Client: My target is the protein kinase domain of human ephrin type-A receptor 2: VTRQKVIGAGEFGEVYKGMLKTSSGKKEVPVAIKTLKAGYTEKQRVDFLGEAGIMGQFSHHNIIRLEGVISKYKPMMIITEYMENGALDKFLREKDGEFSVLQLVGMLRGIAAGMKYLANMNYVHRDLAARNILVNSNLVCKVSDFGLSRVLEDDPEATYTTSGGKIPIRWTAPEAISYRKFTSASDVWSFGIVMWEVMTYGERPYWELSNHEVMKAINDGFRLPTPMDCPSAIYQLMMQCWQQERARRPKFADIVSILDKLI

The starting design is an 88-residue minibinder: MIDQEQIKEKFPDHIKTDEQADALLMVMFFIAVDNDFNVTKDSLTESQEETLIKLLGDNPEAYADVVKLVKENAEEYKKWYESFDDDD

Folding the sequences together gives this model.
Amino acid sequence: VTRQKVIGAGEFGEVYKGMLKTSSGKKEVPVAIKTLKAGYTEKQRVDFLGEAGIMGQFSHHNIIRLEGVISKYKPMMIITEYMENGALDKFLREKDGEFSVLQLVGMLRGIAAGMKYLANMNYVHRDLAARNILVNSNLVCKVSDFGLSRVLEDDPEATYTTSGGKIPIRWTAPEAISYRKFTSASDVWSFGIVMWEVMTYGERPYWELSNHEVMKAINDGFRLPTPMDCPSAIYQLMMQCWQQERARRPKFADIVSILDKLI
Amino acid sequence: MIDQEQIKEKFPDHIKTDEQADALLMVMFFIAVDNDFNVTKDSLTESQEETLIKLLGDNPEAYADVVKLVKENAEEYKKWYESFDDDD
């Protein structure tokens, strides 16, 4: 593998675009390369390689594909398929108003299909947000950001690994916030927030409200308003994802079925 | 962290469903947060008392038990709250 360009910074080190030589030896394919900086702790090593271990168990069109792991040499590397359009939140902000409603709903259907797959694999993501969705050149959206530390949820000293190393309150279901109850139903709540992010071309959920104000507002029954030009069926689905009672929220299979009828 | 099964065990006459347990667990967390994790028997807002009346009936001893339980769990709630992302 050859690192060509820094494309970002991850929790553990720099992220590069690079090239991976195929087994035939004649083609090179573009890849994303996550690195683990020298001087890492044992916890950092376990968390870093744990992501690869989790990702390697998945095979779905809407889940980021693991291409390889380099642990024999330093820096250690996790190699994934390259997603040309990057993170969905930034992508939509840069492309404000440029897609049809049908294209936006198609993106959501892909994300929901990926999440349906994860739910069926008994994996709870906990950090579903547009920033953790990657977009390729064909507008296929793929779920990313898999952390081993999520399997340590019963340890009171465990640190949850997310895109900020902290719990993303604006995307997190009330039961997960209030007593750490993370389930596929709490991922459905987060999917509703992703629906809102997509239909608003990447607006910040709840805008300038503080985390405390958001938590209080949600507890009092407030919900995000319908996005401009959003079909009523899509907003109704968001609202179903944001039911206080998690048992009343749709399952990802229901969400995929509903979205299929609209595209 | 205190969960649905523990809450049902502590309030078996009133909290029988997951839905009721969730409601009580949610108000307990907000009691802790609203009082900066320094909870006393005077810490309940009118809204929190209304929620407790709905869940536990007009039963001041049960409210005192809820406040005591929040106080006992305050350090864990605070550690959890400190894991939340920043406002910006």
């Amino acid at each position: 593998v050859t690192r060509q360009k820094v494309i970002g910074a991850g929790e553990f080190g720099e992220v590069y675009k690079g090239m991976l030589k195929t087994s035939s030896g004649k083609k090179e394919v573009p890849v994303a390369i996550k690195t683990l900086k020298a001087g890492y702790t044992e916890k950092q090593r376990v968390d870093f390689l744990g992501e690869a271990g989790i990702m390697g168990q998945f095979s779905h069109h809407n889940i980021i594909r693991l291409e390889g792991v380099i642990s024999k040499y330093k820096p250690m590397m996790i190699i994934t398929e390259y997603m040309e359009n990057g993170a969905l939140d930034k992508f939509l902000r840069e492309k404000d108003g440029e897609f049809s409603v049908l294209q936006l709903v198609g993106m959501l259907r892909g994300i929901a299909a990926g999440m349906k797959y994860l739910a069926n694999m008994n994996y709870v993501h906990r950090d579903l947000a547009a920033r953790n969705i990657l977009v390729n050149s064909n507008l296929v959206c793929k779920v990313s950001d898999f952390g081993l530390s999520r399997v340590l949820e019963d340890d009171p000293e465990a640190t949850y690994t997310t895109s900020g190393g902290k719990i993303p309150i604006r995307w997190t279901a009330p039961e997960a916030i209030s007593y750490r109850k993370f389930t596929s139903a709490s991922d459905v709540w987060s999917f509703g927030i992703v629906m809102w992010e997509v239909m608003t071309y990447g607006e910040r959920p709840y805008w300038e409200l503080s985390n405390h104000e958001v938590m209080k507002a949600i507890n009092d029954g407030f919900r995000l308003p319908t996005p401009m030009d959003c079909p009523s069926a899509i907003y109704q689905l968001m609202m179903q994802c944001w039911q206080q009672e998690r048992a009343r929220r749709p399952k990802f299979a229901d969400i995929v079925s509903i979205l299929d009828k609209l595209i | 962290m205190i969960d649905q099964e523990q809450i049902k065990e502590k309030f078996p006459d009133h909290i029988k469903t997951d839905e009721q347990a969730d409601a009580l667990l949610m108000v307990m967390f907000f009691i802790a947060v609203d009082n900066d994790f320094n909870v006393t028997k005077d810490s309940l807002t009118e809204s929190q008392e209304e929620t407790l009346i709905k869940l536990l009936g007009d039963n001041p001893e049960a409210y005192a038990d809820v406040v005591k339980l929040v106080k006992e769990n305050a350090e864990e709630y605070k550690k959890w709250y400190e894991s939340f992302d920043d406002d910006d």

How does it sit?

Consultant: All structures and binding outcomes here are computed, not measured. The binder's second helix lays Leu25, Met26, Phe29 and Phe30 across the target's surface around Ser178, Tyr179 and Met215, while binder Asp22 and Asp34 form salt bridges with target Arg246 and Lys216. Near the binder's end, Trp80, Phe84 and an acidic tail follow the target loop containing Ile167. Residues numbered above 88 are always the target's; lower numbers are the binder's unless I say otherwise.

Client: What does L25K+F30Q do?

Consultant: Predicted affinity is much lower, and the mutant has no reliable placement. In the parent, Leu25 rests against Tyr179, and Phe30 against Met215, Lys216 and Asn219. Making both polar probably sacrifices hydrophobic contact, though their shares can't be separated.

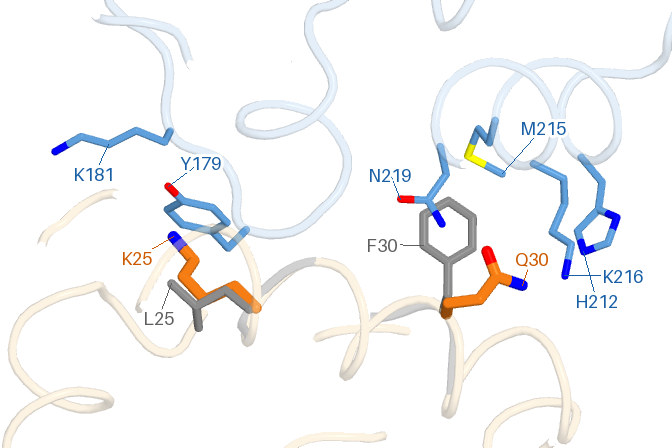
L25K+F30Q on the parent's pose near target Tyr179, Met215 and Lys216, with old side chains gray, new ones orange and target residues blue. In every panel, a dashed line is a polar contact in that particular model; the discussion ignores those that don't recur across predictions.

Client: And D86Y+D87T?

Consultant: Predicted affinity falls steeply, again without a trustworthy pose. Asp86 only grazes the target, whereas Asp87 hydrogen-bonds to Arg170, Arg204 and Asn211, partly through its backbone. Removing negative charges near those arginines may be costly.

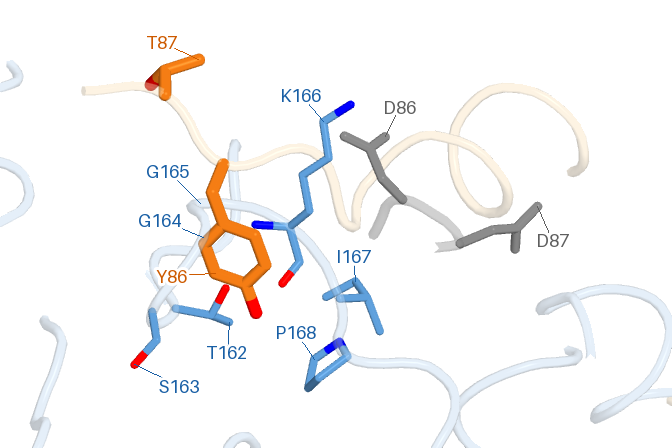
D86Y+D87T overlaid on the parent's pose, beside target Lys166, Ile167 and Pro168.

Client: What about M26I+E82I?

Consultant: It has far lower predicted affinity, and its position is uncertain. The parent's Met26 lies against Pro174, Glu175, Ser178 and Gln244, while Glu82 just brushes Lys166. Branched isoleucine might fit poorly where flexible methionine sits, but either mutation could be responsible.

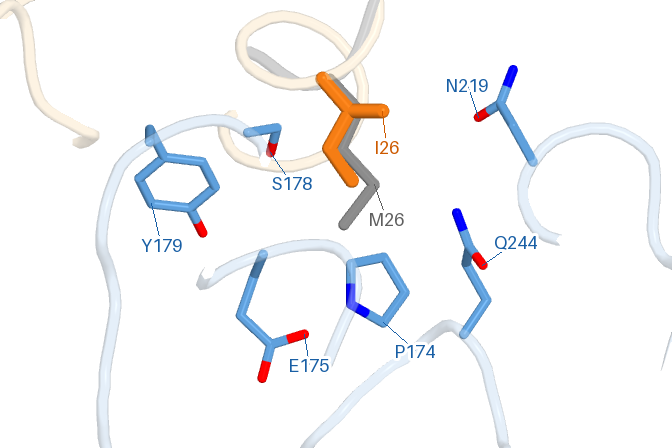
M26I overlaid on the parent's pose, with target Pro174, Glu175, Ser178 and Gln244.

Client: How does D34Q+S83L compare?

Consultant: Predicted affinity is essentially unchanged, so the parent stays. Gln34 gives up the Lys216 salt bridge. Leu83 keeps serine's backbone hydrogen bond to Ile167 and adds contact with Thr159. Either both mutations matter little or they cancel.

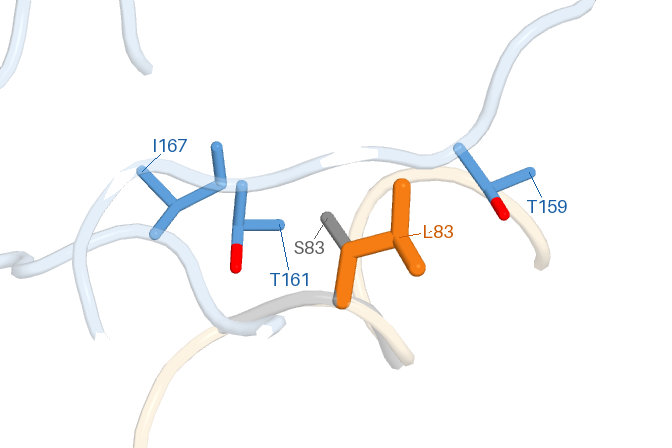
S83L beside target Thr159, Thr161 and Ile167.

Client: Next, M26W+F84Q?

Consultant: Predicted affinity is much lower. Trp26 finds a hydrogen bond to Asn219, but Gln84 loses phenylalanine's contacts with Ile177 and Met215. The binder shifts, and Ser83 and Asp85 lose their backbone pairing with Ile167. A polar side chain seems ill suited to that greasy patch, although tryptophan's bulk could contribute.

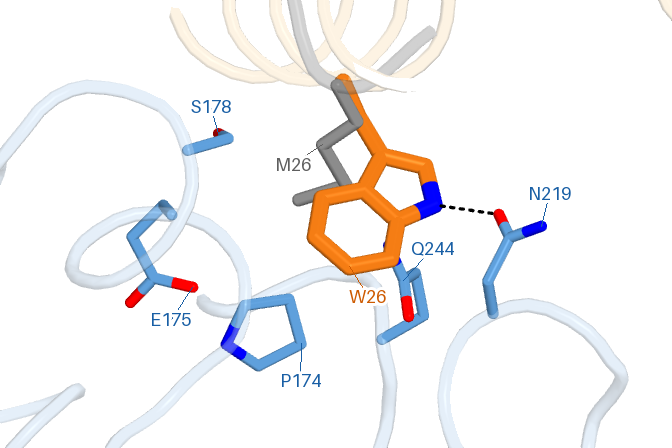
M26W among target Pro174, Ser178 and Asn219.

Client: What happens with E76H+D87Y?

Consultant: This mutant's predicted affinity is lower. Tyr87 leans on Arg170, Trp171 and Arg204 but lacks aspartate's hydrogen bonds, and His76 loses a faint contact with Arg180. Aromatic contact may be a poor substitute for the tail's polar network.

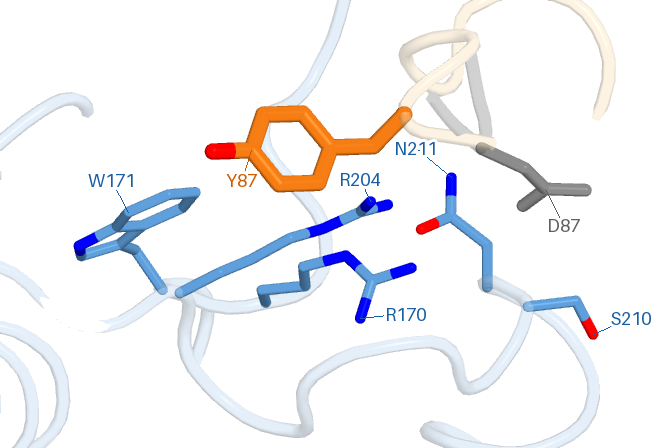
D87Y with target Arg170, Trp171, Arg204 and Asn211.

Client: And M26F+S83L?

Consultant: Predicted affinity is higher, making this the new parent. Phe26 keeps methionine's contacts with Pro174 and Ser178 and reaches toward Ile177, Met215, Ile218 and Asn219, a largely hydrophobic surface that should suit a ring. Leu83 retains the backbone bond to Ile167. S83L brings no net gain alongside D34Q, which hints at Phe26 without isolating it.

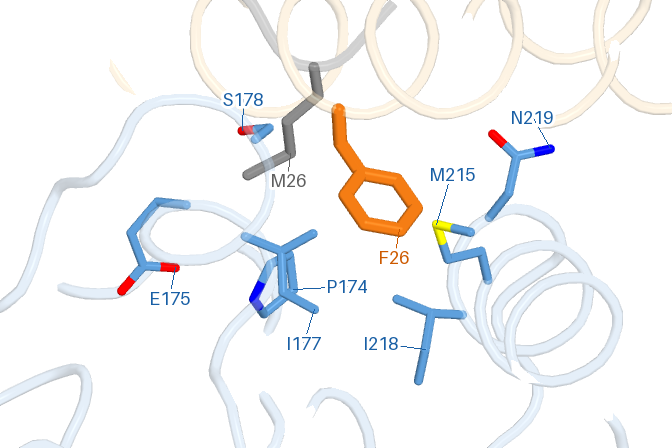
M26F among target Pro174, Ile177, Met215 and Ile218.

Client: From there, what does E19D+F84I give?

Consultant: Far lower predicted affinity. Asp19 stays near the like-charged Glu245, just as glutamate does. Ile84 retains Ile169 but loses Ile167 and Ile177, so the missing ring is the likelier cause. Being hydrophobic may not be enough here.

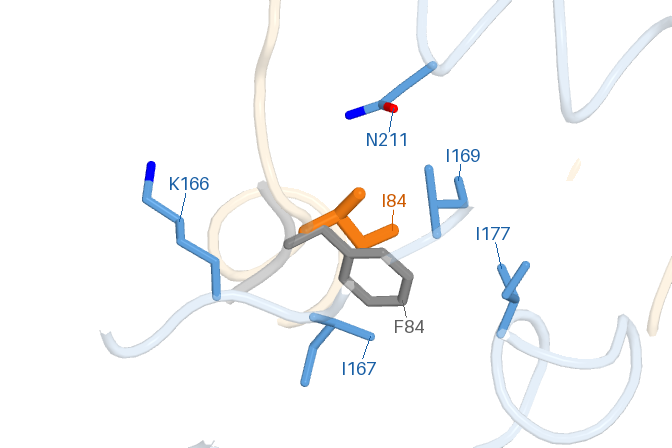
F84I near target Ile167, Ile169 and Ile177.

Client: How about Q4L+F30M?

Consultant: Predicted affinity rises, and both mutations pass into the parent. Leu4 replaces glutamine against Tyr179, offering that ring a nonpolar neighbour. Met30 keeps phenylalanine's contacts with Met215 and Lys216 but leaves Asn219. Elsewhere, Asp18 gains a salt bridge with Arg246, and Phe84 regains contact with Met215. Neither mutation can take the credit alone.

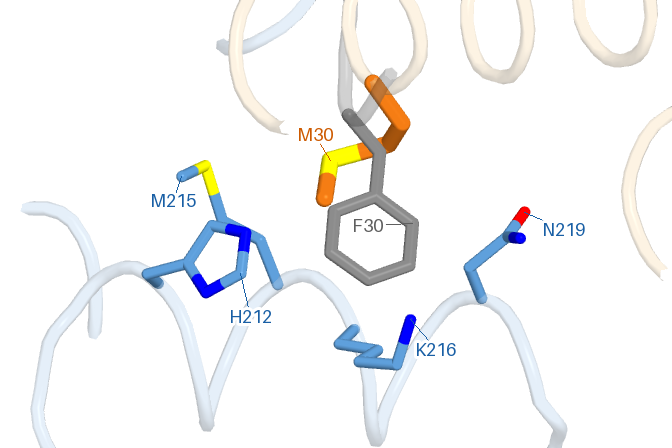
F30M beside target Met215, Lys216 and Asn219.

Client: What does D3E+F26G do?

Consultant: Predicted affinity holds about level, and the parent is kept. Position 3 only skims Tyr179 either way. Gly26 gives up phenylalanine's contacts with Pro174, Met215 and Asn219, yet no penalty shows. The contacts don't explain that, and it cautions against treating Phe26 as essential.

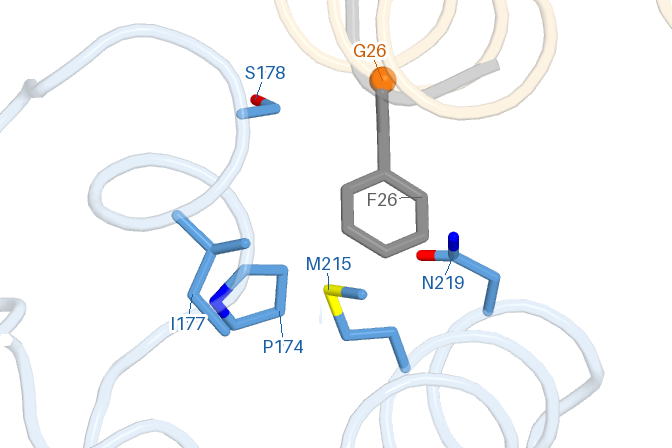
F26G with target Pro174, Ser178, Met215 and Asn219.

Client: And E19R+L25S?

Consultant: Lower predicted affinity. Arg19 turns a like-charge encounter with Glu245 into a salt bridge, while Ser25 hydrogen-bonds to Ser178 and still touches Tyr179. Those look like gains, but perhaps they don't repay the loss of leucine's larger nonpolar surface. That would also fit the earlier L25K+F30Q result.

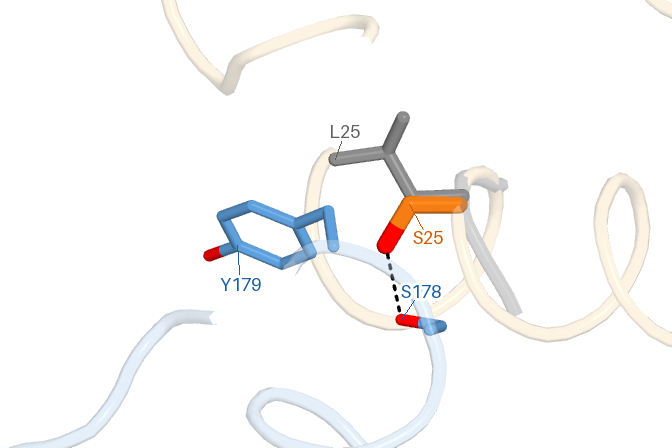
L25S next to target Ser178 and Tyr179.

Client: What about D3Y+L83Y?

Consultant: Predicted affinity drops sharply. The binder moves, with Tyr3 leaving the edge of Tyr179 for the target's Glu42. Tyr83 makes no lasting contact, whereas leucine touches Tyr160 and pairs its backbone with Ile167. Tyrosine may be too bulky there, but the move obscures the cause.

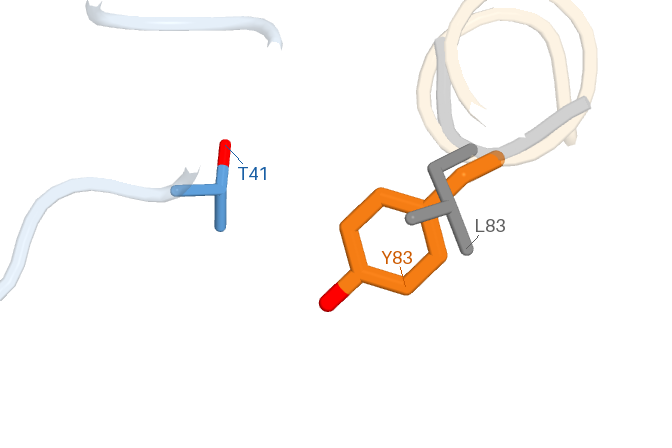
L83Y with the parent overlaid on the mutant's pose, near the target's Thr41.

Client: How does L4F+D22E fare?

Consultant: Its predicted affinity is lower. Phe4 still meets Tyr179, and Glu22 keeps aspartate's hydrogen bond to Tyr179 and salt bridge with Arg246. Asp18, however, loses its own bridge to that arginine. The longer glutamate might crowd it out, though the larger ring could also matter.

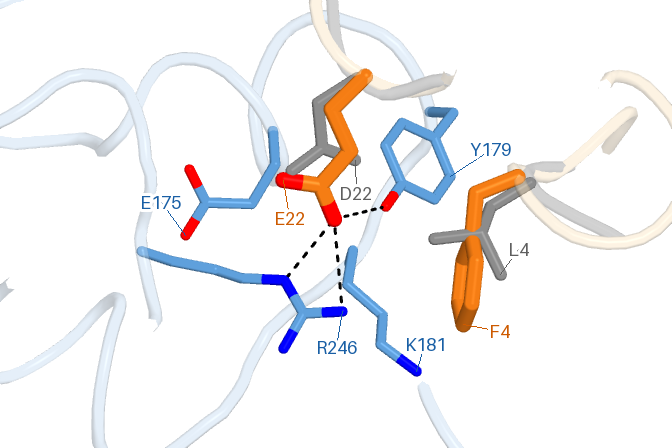
L4F+D22E with target Glu175, Tyr179 and Arg246.

Client: And F26G+F84I?

Consultant: Predicted affinity is far lower. The pose changes, and neither new residue keeps a stable hold on the target, whereas both phenylalanines touch Met215 and its surroundings. F26G is tolerated alongside D3E, and F84I also features in an earlier steep loss, so position 84 is the stronger suspect.

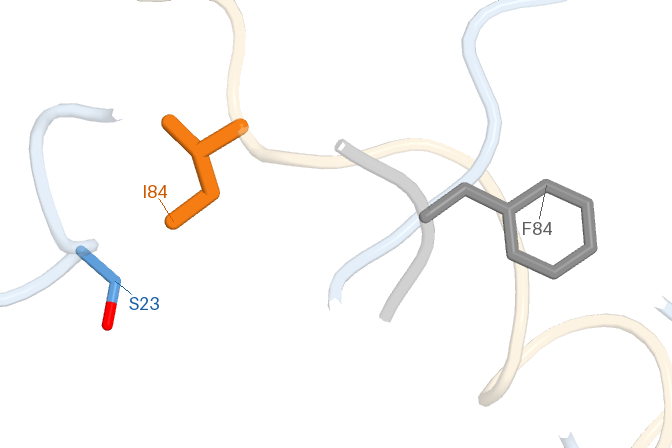
F84I with the parent overlaid on the mutant's pose, near the target's Ser23.

Client: What does F84V+D88W give?

Consultant: Much lower predicted affinity. Val84 touches Ile167 and Ile169 but falls short of Ile177 and Met215. Trp88 trades aspartate's salt bridge with Arg204 for nonpolar contact with that residue and Trp171, and Asp85 loses contact with Pro168. Both mutations plausibly loosen the tail.

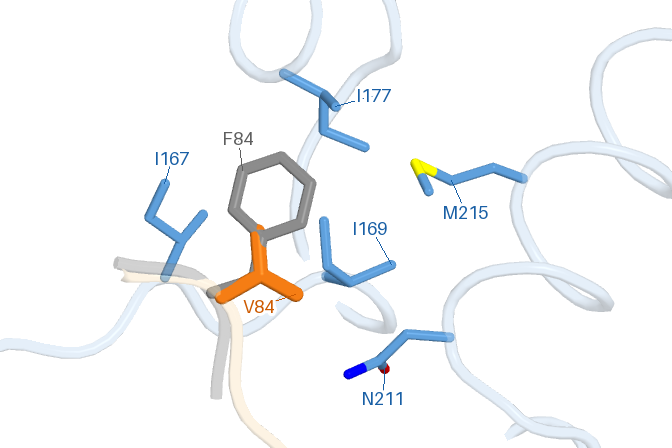
F84V among target Ile167, Ile169, Ile177 and Met215.

Client: Which design comes out best overall?

Consultant: The one carrying Q4L+M26F+F30M+S83L. Its predicted affinity is far higher than the starting design's, and its interface is modelled with confidence. Its sequence is: MIDLEQIKEKFPDHIKTDEQADALLFVMFMIAVDNDFNVTKDSLTESQEETLIKLLGDNPEAYADVVKLVKENAEEYKKWYELFDDDD

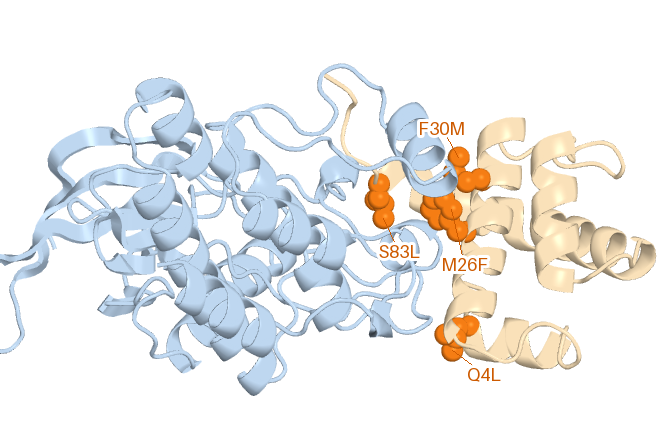
The final complex, with the target pale blue, the binder pale orange and side chains that differ from the start as orange spheres.

Client: So what does this target want from a binder?

Consultant: The predictions favor a hydrophobic core edged by acidic residues. Phe84 has the most consistent support: it spans Ile167, Ile169, Ile177 and Met215, and every mutant replacing it has much lower predicted affinity, though each carries another mutation too. Around it, keep the backbone pairing of positions 83 and 85 with Ile167. Trp80 and Phe29 also make broad contact, but no mutant tests them.

Against Tyr179, the predictions favor leucines at 4 and 25. Beside Met215 they favor Met30 and Phe26, although position 26 can tolerate glycine. Aspartates suit positions 18 and 22 by Arg246, and 87 and 88 by Arg204.

They argue against smaller or polar residues at 84, polar ones at 25, tyrosine at 83 and aromatics in place of the tail's aspartates. A new salt bridge or hydrogen bond is no guarantee of higher predicted affinity, especially when it comes at the expense of hydrophobic contact.